# Mutating a nanobody against Pseudomonas DNA polymerase III

The starting design is a 114-residue nanobody (VHH) modelled against DNA polymerase III from Pseudomonas, or possibly one domain of it.

Target: MDTIVDHIRKHTLKRYLIGIDLECTCWPAEMVGAPDRMEREVIEIGLAAIDMEKLEIVGTHSVLIKPEHHPVLSEFCTSLTTITNEMLECAPLFPEGLDQAMGWLSKFNEDYAWCSWGMFDLHHLQHESHRKGVELGLRSTLHFNAKTLYSQSHPRLKRRGMKSALDHEGVKLAGTHHRGVDDATNMARLIIHEQGARQASRGAKS

Starting nanobody: DVQLQESGGGLVQAGGSLRLSCAASGSLSNYLYLGWWRQAPGKEREFVARISPDGSTVLADSVKGRFTISIDSAENTLALQMNRLKPEDTAVYYCFAIKKYLYWGQGTQVTVSS

Co-folded model of the target and the binder:
């Protein structure tokens, strides 16, 4: 069974894998009058960079973003994400925030693929970039759905959330925050642990 | 129905301590997160702290190092230990629990005199 890293290595020669997790504006699911799901706006881009040759995290980054169309966070959103209106007061809007994230990635000289836990982050970045008239610099052809890849190689695991995958690998959830950068970092730790455990089990060197 | 009830509020001098408690009608482990907000007179509500049932915590910068949030499993209560209180901590403190919905307690008054 291929690990996430094994699968990615079959499809690209990129050295780095960037785990990305978004936090977005949100409202309770059954709230009458809540903004439509397509009106969600990114309020954090969390990034964690894996050196796939060394199997280690070589950097993490968080970009906070001030939402435009619904600029006051709901109490639900803040309670869920711990991101407050105060934290966003001086944050850039989405076009500049996205630019800052891409600026941080420039140190990898485009020698990277990226992943998220599921397809939401890719689709939402595409949607919000289109809505706000900016080009998304992350290439969809270099995107990997870590959730699907992990589930395919662990068919006995019935719950597909990242917490269930961390529990299955015996990787303790790090950080005291439920923030995009913490979730991206934990996804990166999962990916690294899966590869290390599989190599130890096989007795092989890659 | 989810019922949250705060206790432990009161009047305290600056530099003093208070411990707030929040009791829930069901197991606290049924929620995704639990925590506290506060509202000072004439101001908007302000996030204070959040805890997950597995013990992960987040505190607002304004209270970091002075407040501690915890769950007492034996009593099925959420607690907020508030130390080195300042007059600006004066507010009504509301506990919350969140999963699909956000649930609130009725609030407890904390007054810090200078």
């Amino acid at each position: 069974m291929d690990t996430i890293v094994d699968h990615i290595r079959k499809h690209t020669l990129k050295r780095y894998l960037i785990g990305i997790d978004l936090e977005c504006t949100c409202w309770p699911a059954e709230m009458v009058g809540a903004p439509d799901r397509m009106e969600r706006e990114v309020i954090e881009i969390g990034l964690a960079a894996i050196d796939m040759e060394k199997l280690e995290i070589v950097g993490t980054h968080s970009v906070l973003i001030k939402p435009e169309h619904h600029p006051v966070l709901s109490e639900f959103c803040t309670s869920l994400t711990t991101i407050t209106n105060e934290m966003l007061e001086c944050a850039p809007l989405f076009p500049e925030g996205l630019d800052q994230a891409m600026g941080w990635l420039s140190k990898f000289n485009e020698d990277y693929a990226w992943c998220s836990w599921g397809m939401f982050d890719l689709h939402h970045l595409q949607h919000e970039s289109h809505r706000k008239g900016v080009e998304l610099g992350l290439r969809s052809t270099l995107h990997f759905n870590a959730k699907t890849l992990y589930s395919q190689s662990h068919p006995r695991l019935k719950r597909r959330g990242m917490k269930s995958a961390l529990d299955h690998e015996g990787v303790k959830l790090a950080g005291t925050h439920h923030r995009g950068v913490d979730d991206a970092t934990n996804m990166a730790r999962l990916i690294i642990h899966e590869q290390g455990a599989r190599q130890a089990s096989r007795g092989a060197k890659s | 129905d989810v019922q949250l009830q705060e206790s432990g509020g009161g009047l305290v001098q600056a530099g003093g301590s208070l411990r707030l408690s929040c009791a829930a009608s069901g197991s606290l482990s049924n929620y995704l997160y639990l925590g506290w907000w506060r509202q000072a007179p004439g101001k908007e509500r302000e996030f204070v702290a959040r805890i997950s049932p597995d013990g992960s915590t987040v505190l607002a910068d304004s209270v970091k190092g002075r407040f501690t949030i915890s769950i007492d499993s034996a009593e099925n209560t959420l607690a907020l230990q508030m130390n080195r209180l300042k007059p600006e901590d004066t507010a009504v403190y509301y506990c919350f629990a969140i999963k699909k919905y956000l649930y609130w307690g009725q609030g407890t008054q904390v007054t810090v005199s200078s």

Numbering runs sequentially along each chain and follows no antibody scheme. All structures and binding effects here come from computation, not experiment.

The nanobody sits against a helical stretch of the target, E75 to L80, and nearby loops. Its framework residues W37, R45, F47 and W104 cover target E75, T78, S79, T82 and T84. From CDR3, F96, I98 and L102 rest against the helix, and Y101 reaches target E30. Y33 in CDR1 meets target L80 and H178, while R50 and V58 in CDR2 lie against target T82.

Every mutation is in the nanobody. Each mutant is built on and compared with the reference, the best design so far, and its mutations carry forward only where stated.

## 1. K100S

K100 in CDR3 only grazes target A29 and F76. The serine mutant is expected to be a much weaker binder. It has no reliable placement on the target, which the lysine's faint contacts do not explain.

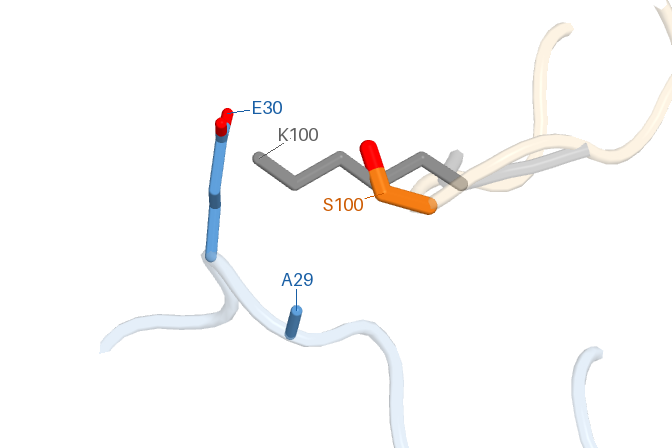
K100S near target A29 and E30, with the old side chain gray, the new one orange and target residues blue. In every panel, a dashed line is a polar contact in that particular model; some don't hold up in repeat predictions, and the text doesn't count them.

## 2. F96L

F96 lays its ring against target S79. Leucine here is predicted to be strongly deleterious, and the complex cannot be modelled with confidence. A broad, flat ring may fill the space beside the helix better than a smaller, branched side chain.

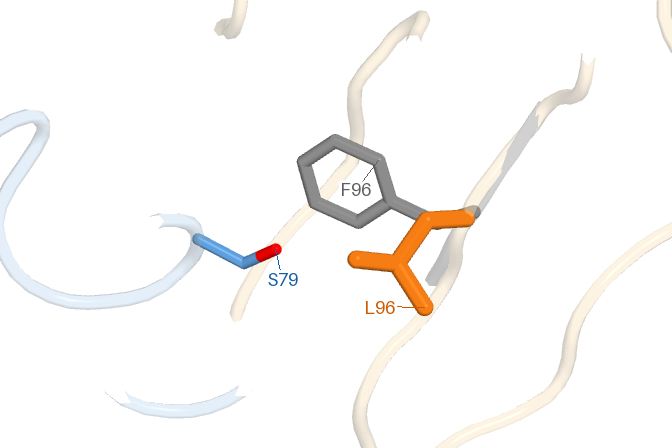
F96L, laid onto the reference pose, beside target S79.

## 3. L32M

L32 in CDR1 brushes target L80. The methionine mutant underperforms in silico. M32 lightly touches target L80 and H178, while nanobody F47 loses contact with target T82. The longer side chain appears to add little useful packing.

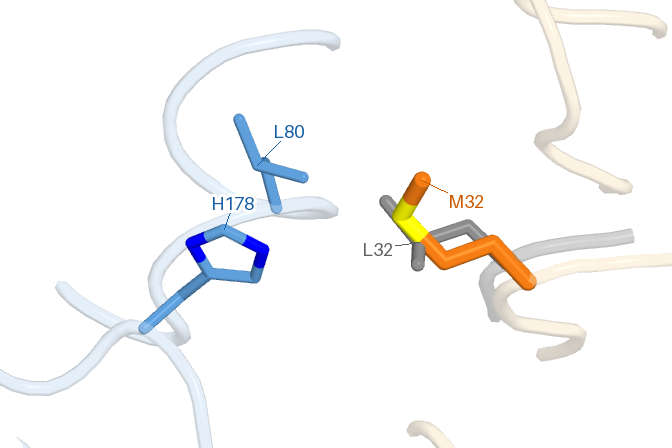
L32M with target L80 and H178.

## 4. Y33F and S52A

Y33 lies against target L80 and H178 and hydrogen-bonds to the latter; S52 has no steady contact. Together, the mutations are predicted to be neutral. F33 lacks the hydrogen bond but contacts target L80, H177 and H178, and A52 stays uninvolved. The ring seems to matter more than its hydroxyl.

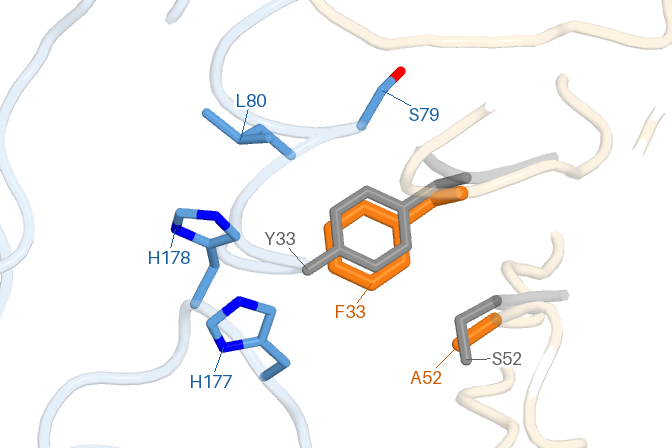
Y33F and S52A with target S79, L80, H177 and H178.

## 5. T57L

T57 in CDR2 just reaches target T176. With leucine, predicted binding is essentially unchanged. L57 makes no lasting contact, suggesting that the touch on T176 contributes little.

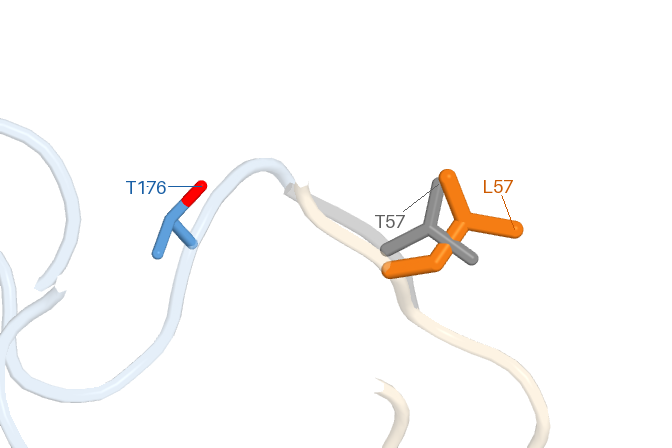
T57L near target T176.

## 6. T57N and Y101T

T57 grazes target T176, while Y101 rests against target E30 and hydrogen-bonds to it. The double mutant is predicted to bind more tightly and becomes the reference. T101 keeps the hydrogen bond with less bulk, N57 has no steady partner, and nanobody F47 leaves target T82. These contacts do not explain the gain, and neither mutation can be credited alone.

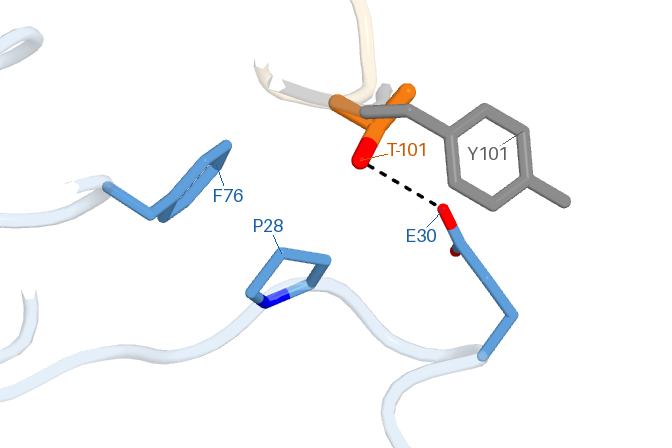
Y101T with target P28, E30 and F76.

## 7. I98L and T101R

I98 nestles against target F76, S79 and L80, and T101 hydrogen-bonds to target E30. The pair of mutations is predicted to destabilize the complex. L98 keeps the same neighbors and R101 forms a salt bridge with E30, but the pose shifts and nanobody Y33 loses its hydrogen bond to target H178. Either mutation could be responsible; a new salt bridge does not guarantee a better design.

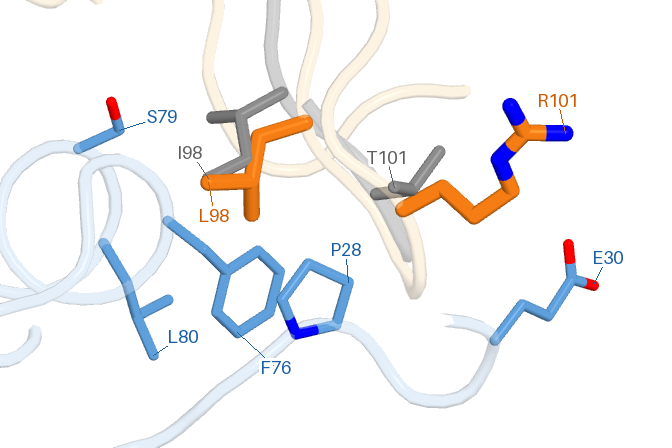
I98L and T101R with target P28, E30, F76, S79 and L80.

## 8. K100S

In the current reference, K100 lightly touches target P28 and F76. Serine in this background is predicted to bind more weakly. S100 makes a backbone-to-backbone hydrogen bond with target A29, while nanobody Y33 loses its bond to target H178. Both results at this position suggest that lysine helps indirectly, perhaps through the shape of CDR3.

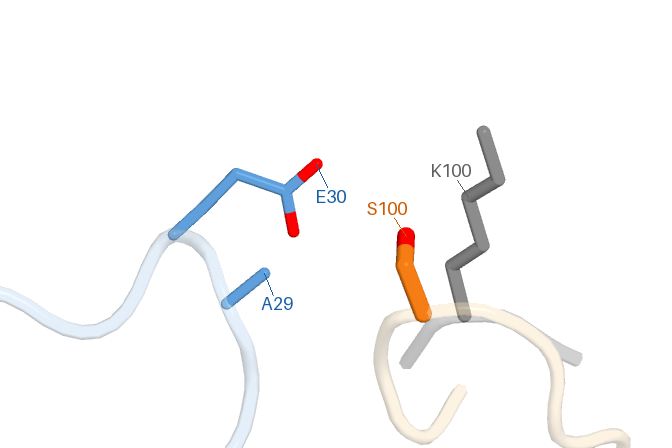
K100S near target A29 and E30.

## 9. L32K

L32 now skims target L80 and H178. Lysine is predicted to be beneficial, and this mutant becomes the reference. K32 itself only brushes L80, but nanobody R50 gains contact with H178. The benefit may be indirect, with this exposed-looking edge suiting a charged side chain better than hydrophobic leucine or methionine.

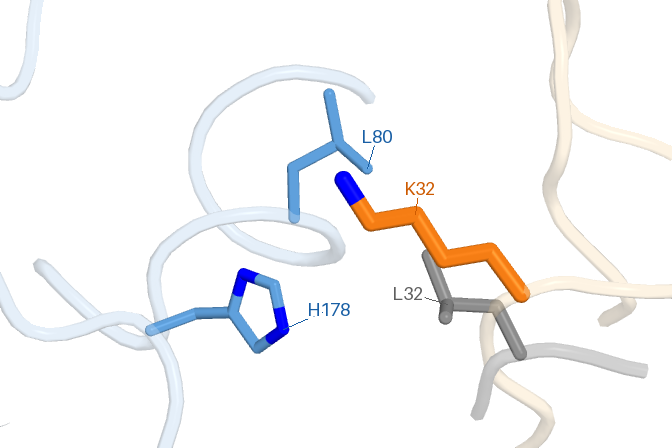
L32K with target L80 and H178.

## 10. D54R and L102V

D54 in CDR2 grazes target K163 and L173, and L102 sits against target E75 and F76. This mutant is expected to be a far weaker binder, and no dependable pose emerges. Arginine could repel K163, and valine could be too short to cover F76, but their effects cannot be separated.

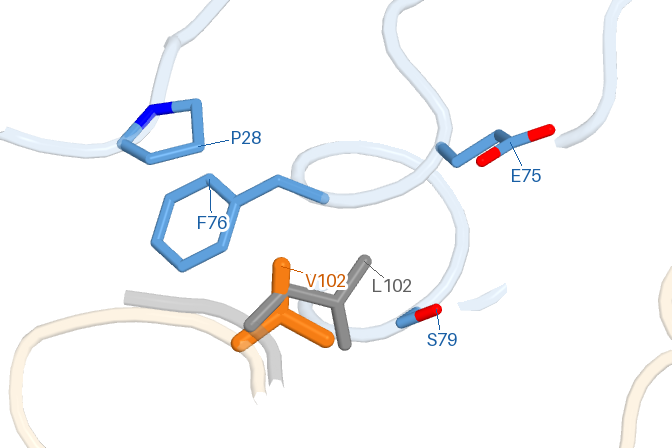
L102V with target P28, E75, F76 and S79.

## 11. Y33S

In this reference, Y33 rests on target L80 alone. Serine is predicted to be deleterious. S33 hydrogen-bonds to the backbone of target S79, but the L80 packing disappears, as does the contact between nanobody R50 and target H178. Since the mutant carrying phenylalanine held level, the missing ring is the likely cause.

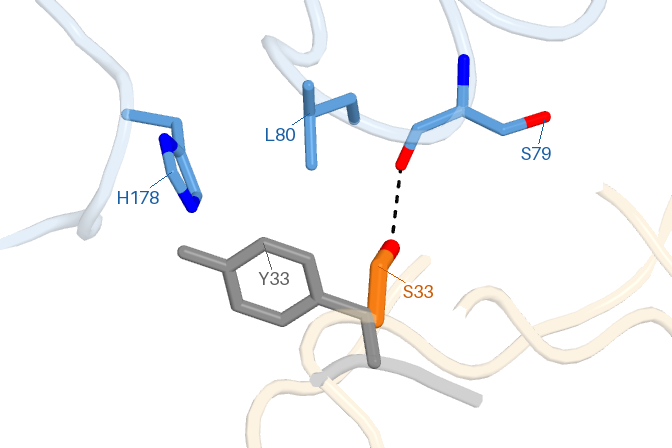
Y33S with target S79, L80 and H178.

## 12. I98A

I98 fits against target F76, S79 and L80. Alanine is predicted to destabilize the complex severely. A98 retains only a faint touch on L80, probably because a methyl group cannot fill this largely hydrophobic patch.

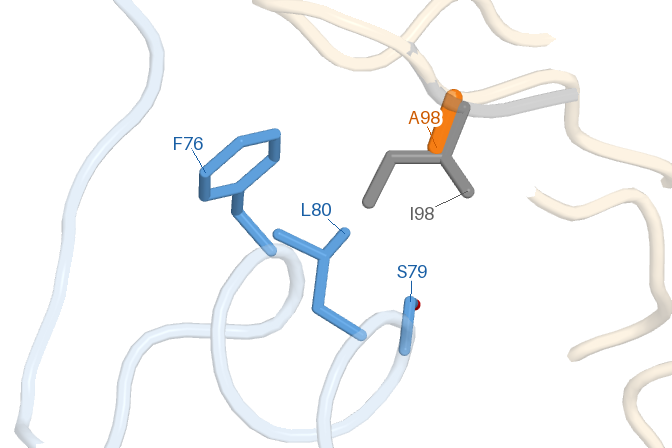
I98A with target F76, S79 and L80.

## 13. I98M and T101Y

I98 contacts target F76, S79 and L80, while T101 now only grazes target P28 and F76. The double mutant underperforms badly in silico and cannot be placed with confidence. Flexible methionine may fit the helix less snugly than isoleucine, though the restored tyrosine could also contribute.

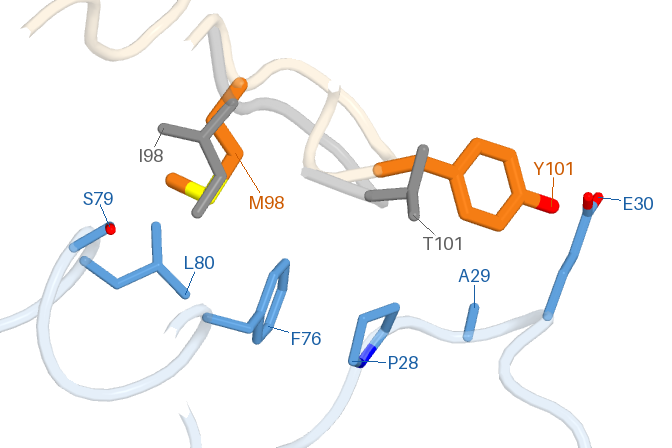
I98M and T101Y, laid onto the reference pose, with target P28, A29, E30, F76, S79 and L80.

## 14. I98S

Serine replaces the isoleucine that covers target F76, S79 and L80. The mutant is predicted to bind much more weakly, with no trustworthy pose. Small and polar, serine presumably leaves the patch uncovered, as alanine does.

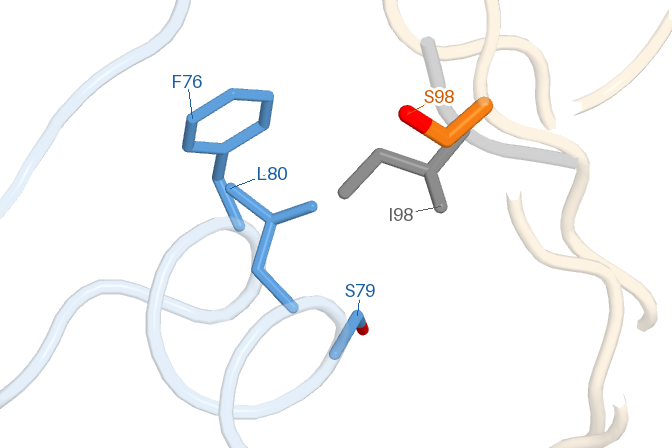
I98S, laid onto the reference pose, with target F76, S79 and L80.

## 15. T101R

T101 has only glancing contact with target P28 and F76. Arginine on its own is predicted to be neutral. R101 lies against target E30 and forms a salt bridge, whose attraction may be offset by the cost of shedding water and fixing a long side chain. This points to I98L as the likelier problem in mutant 7, although the backgrounds differ.

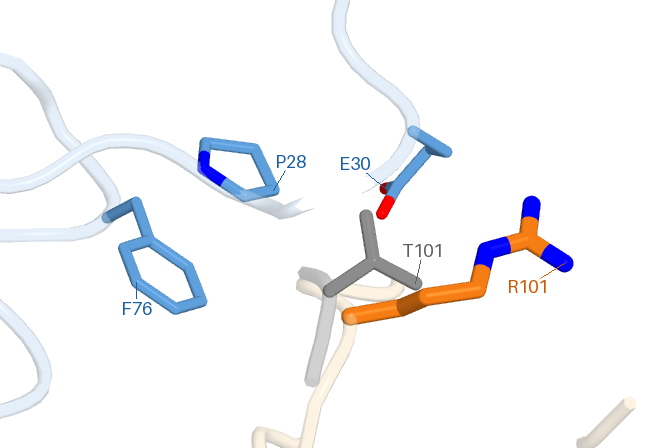
T101R with target P28, E30 and F76.

## 16. L102I

L102 lies against target E75 and F76. The isoleucine mutant performs about as well as the reference in silico. I102 keeps only the F76 contact; nanobody R45 gains packing against E75, while R50 loses target H178. A similarly sized hydrophobic side chain seems sufficient here.

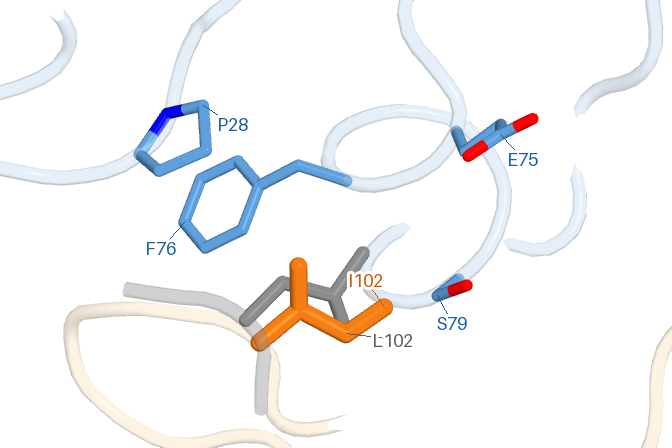
L102I with target P28, E75, F76 and S79.

## 17. D54M

D54 lies just within reach of target K163 and L173. The methionine mutant is expected to be a weaker binder. M54 only brushes K163. Aspartate may offer a loose attraction to that lysine, which both methionine and the earlier arginine would forfeit.

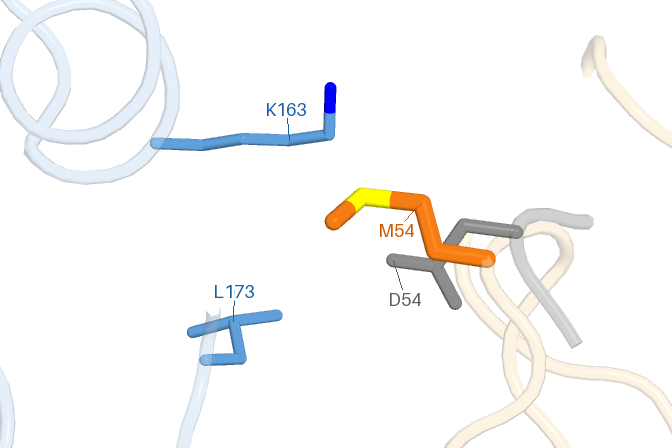
D54M near target K163 and L173.

## The final design

The best design is mutant 9, which carries L32K, T57N and Y101T. It is predicted to bind much more tightly than the starting nanobody, with moderate confidence in the modelled interface. All three mutations lie outside the main contacts, which remain largely as they began.

Final nanobody: DVQLQESGGGLVQAGGSLRLSCAASGSLSNYKYLGWWRQAPGKEREFVARISPDGSNVLADSVKGRFTISIDSAENTLALQMNRLKPEDTAVYYCFAIKKTLYWGQGTQVTVSS

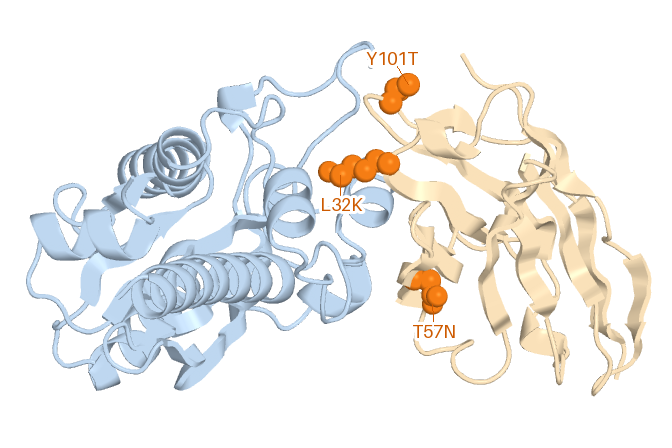
The final complex, with the target pale blue, the nanobody pale orange and side chains that differ from the start as orange spheres.

## What this target wants from a binder

The predictions favor close coverage of the target helix from E75 to L80. On the nanobody, that means isoleucine at 98 against target F76, S79 and L80, phenylalanine at 96 against S79, an aromatic ring at 33 against L80, and leucine or isoleucine at 102 against F76.

Around this core, nanobody R45 forms a salt bridge with target E75, W37 hydrogen-bonds to target S79, and R50 to the backbone of target L80. Nanobody F47, V58 and W104 add packing. None of these is mutated, so their importance is inferred from contacts alone.

At the nanobody's rim, the predictions favor lysine at 32 and 100, aspartate at 54, and N57 together with T101, although arginine at 101 does about as well. They disfavor shrinking positions 33, 96 or 98, methionine at 32 or 54, serine at 100, and trading hydrophobic packing for an isolated hydrogen bond.